A tryptophan on one of the target's helices is the landmark of this site, amid other aromatic side chains and a few charged ones. The target is a DUF2236 domain-containing protein from Micromonospora, possibly just one domain of it, and the binder is an 82-residue minibinder.

Target sequence: MAWTYTPRVPTETAAPDAAFGWGPLAAFHYLLAAEEGIDLSQMHDFGGYRPWDSVETPMRLLFDLDYINGDHPTSSYPAVATRLREIHGRWSTGTFAGDSPRFDGWRQYLTVRLKQLAHVVDECIRIDTRIAVR

Starting binder: MSKKEFLEEAIEALKALAEEAAGEDFFDEDMIKEVKKREAEDLKNLLNSKEFSGDEISEEEAEKLAKKFQRRLLFQLFKKSQ

Backbone model:
Amino acid sequence: MAWTYTPRVPTETAAPDAAFGWGPLAAFHYLLAAEEGIDLSQMHDFGGYRPWDSVETPMRLLFDLDYINGDHPTSSYPAVATRLREIHGRWSTGTFAGDSPRFDGWRQYLTVRLKQLAHVVDECIRIDTRIAVR
Amino acid sequence: MSKKEFLEEAIEALKALAEEAAGEDFFDEDMIKEVKKREAEDLKNLLNSKEFSGDEISEEEAEKLAKKFQRRLLFQLFKKSQ
């Protein structure tokens, strides 16, 4: 898997994850950014120059690889989980802010992965640990 | 690992990813060639910059940088296909 969100737990500890291949990951970040009103083409690490710390939404956590794998504060996790569930509700009814025909065949897959990611955030809250990408 | 070894491996991974993308009906072959070339050049320039002095890169930093460029390559292809 190219990109997996997971709680930071010891290697042998079972934990939920949300794993993406590269194509689905890029589509996931594109569609998620559209829900949040983020123009990814402007952003650092997506080919633009806008720094991620200028983004006000706590959902920044899910895009910014340096931040998510660093010592970020966890106080925003309930807001992130709530927002993911709101977006999951929208996607479950076929409502995508950034939709296009090129995502045909991926919508259900990404909706399932969005729910899995919300579970990962919930687990991080429950066991008091930070999320990471591996 | 050496930066030269990492660069060679990362460029091959970007090429493989671009070839997988070429199997999709959304992407024109000339577009894939241009984005692949640009991303490979940008990675090379970054590794030769002041941020990466010396001849070595840690496995953790290499893995992170590879993830950034692979995601960026696919995002650039999606953007150009609009």

All structures and binding effects here are computed, and only experiments could confirm them. The binder's third helix lies across that tryptophan, the target's W22. Each step makes substitutions in the incumbent, the best binder so far.

## Step 1: Loop and third helix

What do F26V in a loop and R71S, F75M and Q76R in the third helix do?

Prediction: Binding is far weaker, and the model cannot place the binder reliably. In the incumbent, binder R71 lies against target W3, W22 and F46, F75 covers target L40 and F46, and Q76 hydrogen-bonds to the F46 backbone. Serine probably leaves a gap, though the blame cannot be divided.

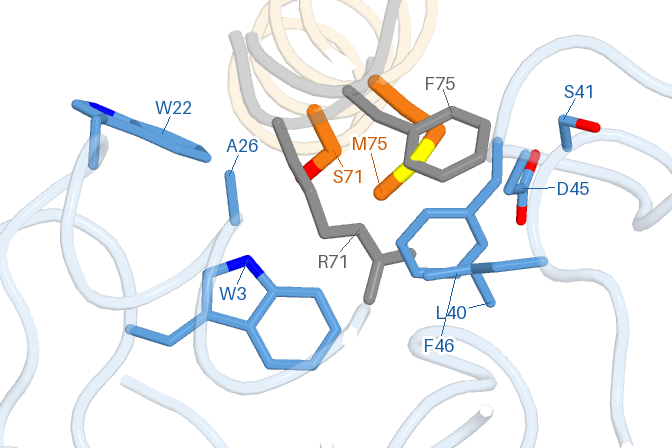
R71S and F75M near target W3, W22, L40 and F46, with old side chains gray, new ones orange and target residues blue. Each close-up shows one of several predicted models, with close polar atoms joined by dashes; the description keeps to bonds found in a majority of the models.

## Step 2: Toward the C-terminus

How do F69M, Q70K, F78L and Q82L fare?

Prediction: Affinity is about the same, so the incumbent stays. Binder L82 settles against target Y30, R102 and F103, but K70 loses glutamine's hydrogen bond to target W22, and L78 trades some neighbors for others. Gains and losses may cancel.

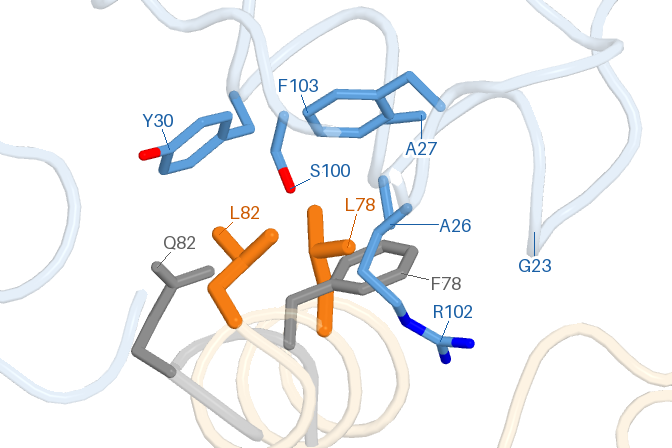
F78L and Q82L beside target A26, Y30, R102 and F103.

## Step 3: Two aliphatic swaps

What about A40V in the second helix and L74A in the third?

Prediction: The modelled interface improves greatly, and both substitutions carry forward. Binder V40 has no steady target contact, while A74 still touches target W22. Alanine may let the helix seat better, as binder F78 now reaches target Y30 and K79 hydrogen-bonds to target S41. Neither substitution is tested alone.

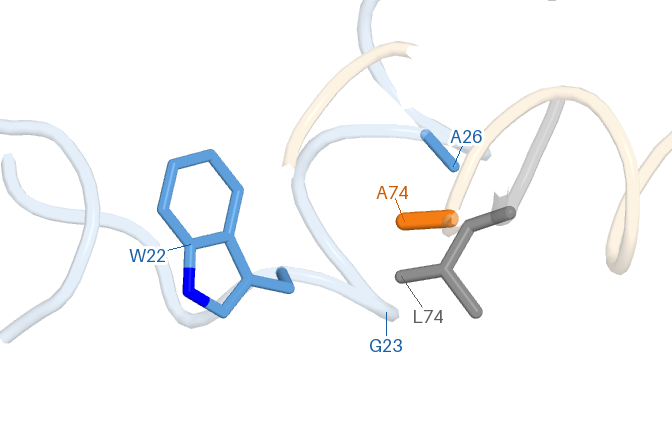
L74A beside target W22, G23 and A26.

## Step 4: Basic side chains

Do K44R, Q70K and R72K help or hurt?

Prediction: The variant comes out behind. Binder K72 keeps target F46 but loses arginine's contact with D45, K70 stays on target W22, and R44 is away from the interface. These small differences do not clearly explain the decline.

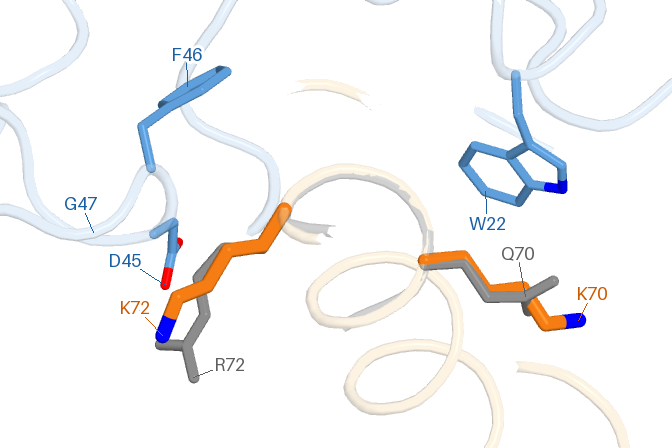
R72K and Q70K near target W22, D45 and F46.

## Step 5: Along the third helix

Where do K67A, R71H, R72F and Q76G lead?

Prediction: Affinity is much lower, with no dependable docking. Alanine cannot make binder K67's hydrogen bonds to the backbone of target A2 and R134. Histidine lacks R71's reach, and glycine both removes the Q76 side chain and tends to loosen helices. Any of these could contribute.

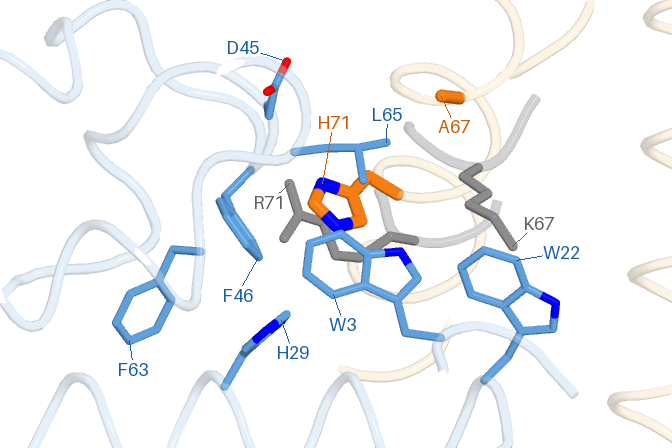
R71H and K67A near target W3, W22, F46 and L65.

## Step 6: A charge reversal

What follows from K67E, F75M and Q82L?

Prediction: Binding is much weaker, and the binder's position becomes uncertain. Glutamate cannot replace binder K67 as a hydrogen-bond donor to the target backbone, and methionine lacks the flat ring that F75 lays against target F46. Both are plausible causes.

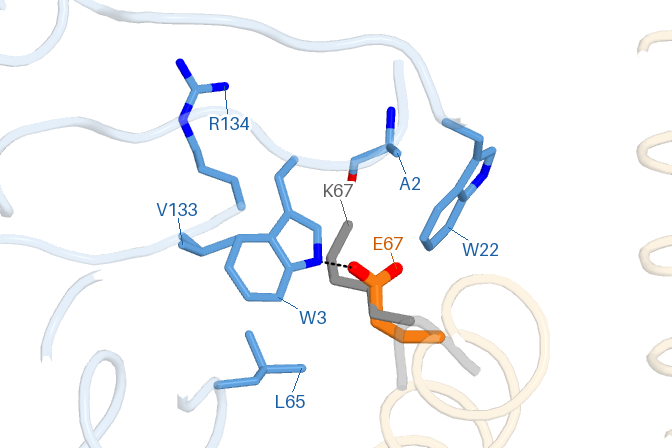
K67E near target A2, W22 and R134.

## Step 7: Scattered positions

How does the binder take L17Y, F27W, R71I and Q82D?

Prediction: It falls far behind, without a credible bound arrangement. Larger rings at binder positions 17 and 27 could crowd target W22 and F103. Short, branched isoleucine also cannot reproduce R71's hydrogen bond to the backbone of target F63.

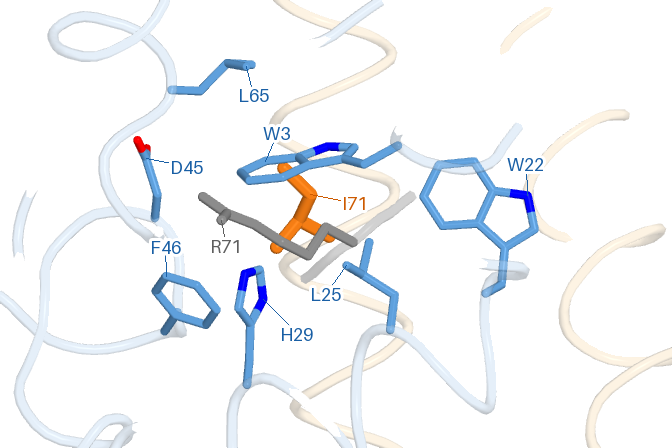
R71I near target W3, W22, H29 and F46.

## Step 8: Polarity and size

What is the effect of F27Q, A74V, F75K and K79E?

Prediction: The modelled interface deteriorates sharply, leaving no trustworthy complex. Lysine at binder position 75 would put a charge against nonpolar target L40 and F46, and valine adds bulk beside target W22. Binder F27's ring, which touches target F103, is gone too.

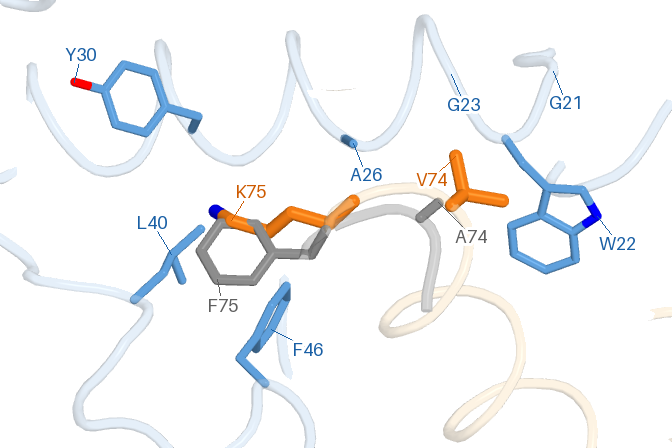
F75K and A74V near target W22, L40 and F46, with the variant laid onto the incumbent's pose.

## Step 9: Leucines for lysines

What happens with K64L, K67L and S81N?

Prediction: Affinity is lower. Both binder leucines touch target L65, but L64 loses the salt bridge to target D66, and L67 loses the hydrogen bonds to target A2 and R134. Binder N81 only grazes target R102. Nonpolar contact seems not to repay the lost polar bonds.

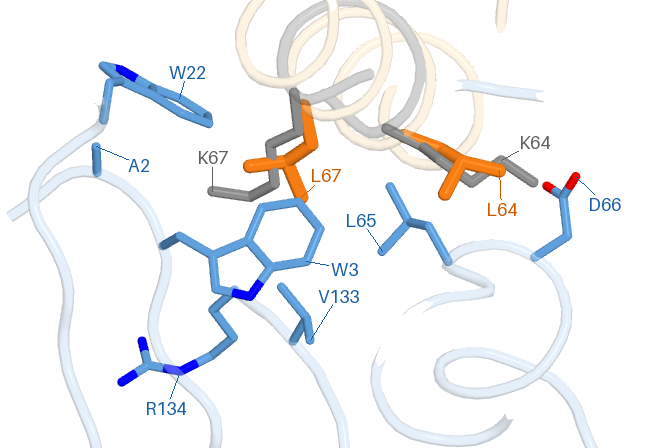
K67L and K64L near target A2, L65, D66 and R134.

## Step 10: First and second helices

Do E24I and D42E make a difference?

Prediction: Binding is essentially unchanged, and the incumbent stays. Neither binder position touches the target steadily before or after, which probably explains the tolerance.

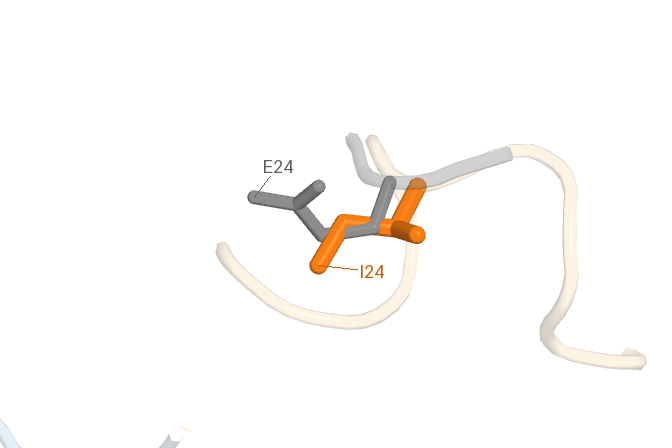
E24I, with no target residue close enough to be drawn.

## Step 11: Three helix positions

How do K68Y, F75M and S81T turn out?

Prediction: Binding is far weaker, with no convincing placement. Tyrosine cannot form binder K68's salt bridges to target D45 and D66. F75M has now appeared in three heavy losses, which makes it suspect, although it always has company.

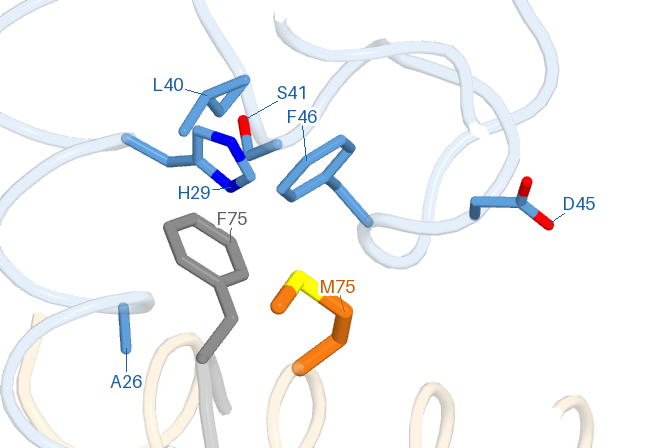
F75M near target L40, S41 and F46.

## Step 12: Across the binder

What comes of L17V, F27Y, K37E and F78L?

Prediction: The variant comes out ahead and becomes the incumbent. Binder Y27 gives up target F103 and hydrogen-bonds to R102, an option its hydroxyl may open. Binder L78 packs against target A26, Y30, R102 and F103, V17 stays on target W22, and E37 makes no steady contact. The credit belongs to the set.

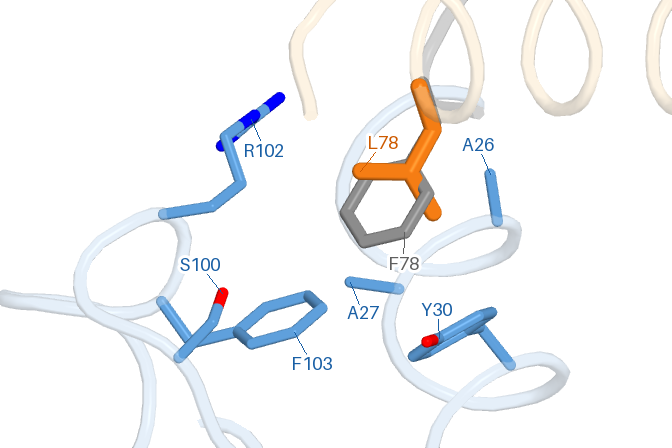
F78L among target A26, Y30, R102 and F103.

## Step 13: Amides and a valine

What do E20Q, F75V and Q82N bring?

Prediction: The modelled interface deteriorates. Binder V75 keeps target F46 and gains A26 but no longer reaches L40 or S41, suggesting it is too small. The shorter N82 loses target R102, as does binder Y27, while Q20 only brushes target W22.

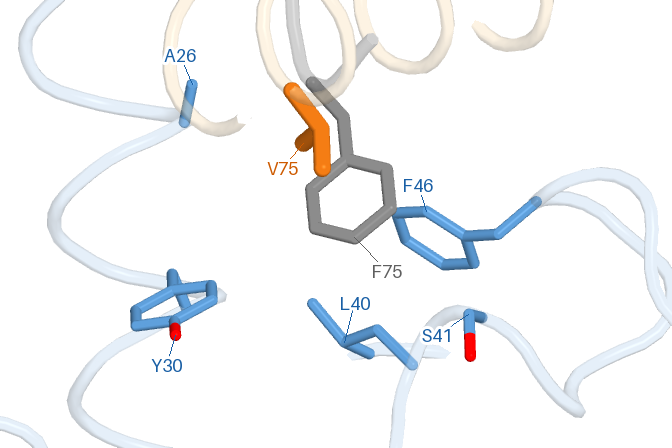
F75V near target A26, L40, S41 and F46.

## Step 14: Two leucines and a lysine

How do A21L, R72K and Q82L compare with the incumbent?

Prediction: Affinity is higher, and all three carry forward. Binder L82 extends from target R102 onto Y30 and F103, whose rings suit leucine. Binder L21 grazes target W22, and nearby E20 gains a hydrogen bond to its backbone. K72 again loses target D45. R72K and Q82L both appeared in earlier losses, so their company evidently matters.

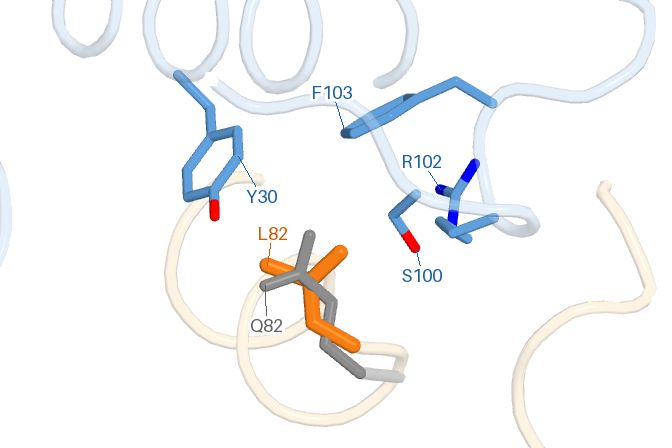
Q82L beside target Y30, R102 and F103.

## Step 15: A shorter base and a ring

What changes with R71K and L78F?

Prediction: Binding is weaker. Binder K71 keeps the hydrogen bond to target F63 but leaves W22 and L25, and K67 also loses its packing against target W22. Binder F78 retains leucine's contacts and adds target A27. Lost tryptophan coverage may contribute, but the contacts do not settle the cause.

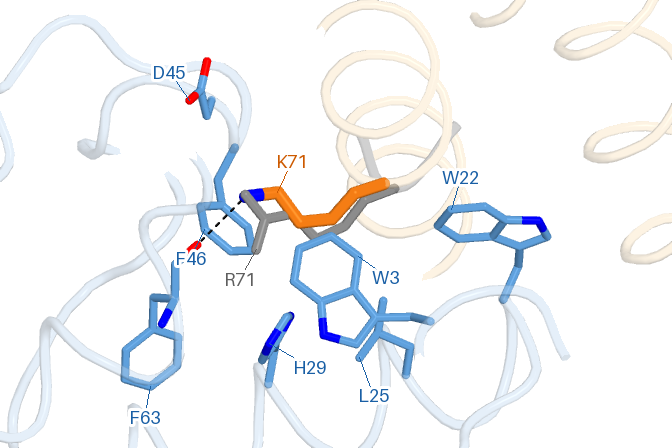
R71K near target W22, L25, F46 and F63.

## Step 16: Moving charges

What results from Y27Q, K64R, K68I and L78K?

Prediction: Affinity is far lower, and no reliable binding mode emerges. Isoleucine removes binder K68's salt bridges to target D45 and D66. Lysine at binder position 78 would bring positive charge into a largely nonpolar patch beside target R102, probably a poor match.

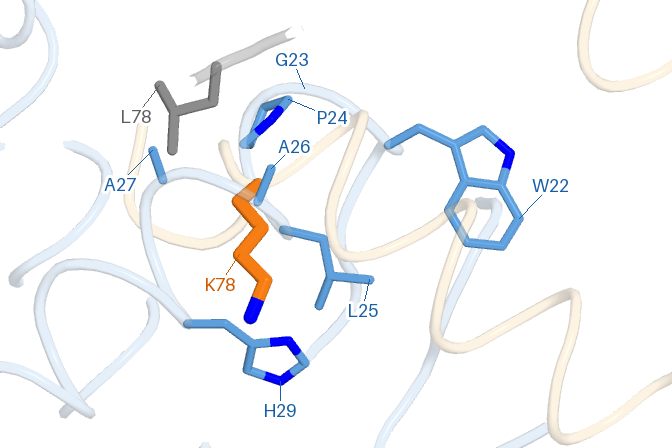
L78K near target W22, A26 and A27, with the variant laid onto the incumbent's pose.

## Step 17: Neighboring positions

And Q70K together with R71Q?

Prediction: The variant comes out level, and the incumbent stays. Binder K70 remains on target W22. Binder Q71 loses target L25 and H29 but keeps W3, W22 and F46, and its hydrogen bond goes to the backbone of D45 instead of F63. Arginine thus appears replaceable here.

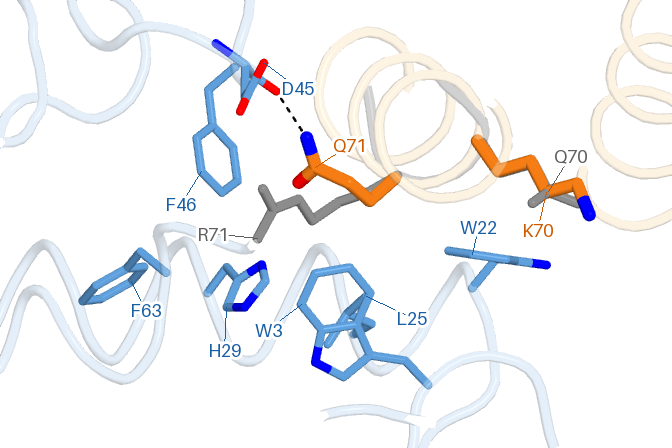
R71Q and Q70K near target W3, W22, D45 and F46.

## What the target favors

The best design comes from step 14, with predicted binding far stronger than at the start. It carries L17V, A21L, F27Y, K37E, A40V, R72K, L74A, F78L and Q82L.

Final binder: MSKKEFLEEAIEALKAVAEELAGEDFYDEDMIKEVKEREVEDLKNLLNSKEFSGDEISEEEAEKLAKKFQRKLAFQLLKKSL

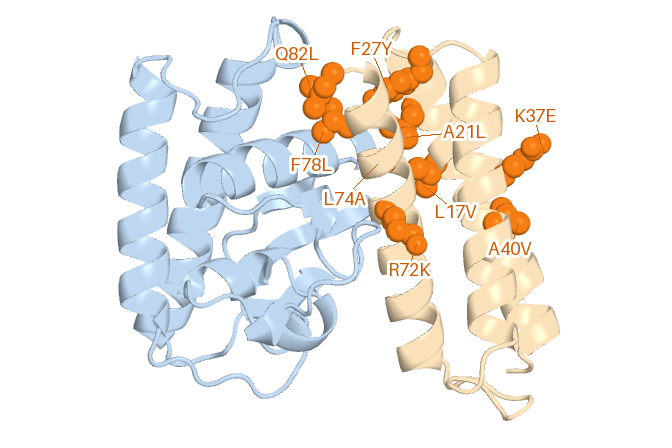
The final complex, with the target pale blue, the binder pale orange and side chains that differ from the start as orange spheres.

The predictions favor a binder helix with small alanine at 74 against target W22 and phenylalanine at 75 over target L40 and F46. Binder position 71 suits a long polar side chain, arginine or perhaps glutamine, that touches W22 and hydrogen-bonds to the target backbone.

At one end, they favor binder lysines at 64 and 68 for target D45 and D66, and at 67 for the backbone of target A2 and R134. At the other, binder leucines at 78 and 82 suit target Y30 and F103, with tyrosine at 27 bonding to target R102.

The predictions count against removing those lysines, placing charge at binder positions 75 or 78, replacing the ring at 75, and putting serine, histidine, isoleucine or lysine at 71. Because substitutions always come in groups, each of these preferences is an inference.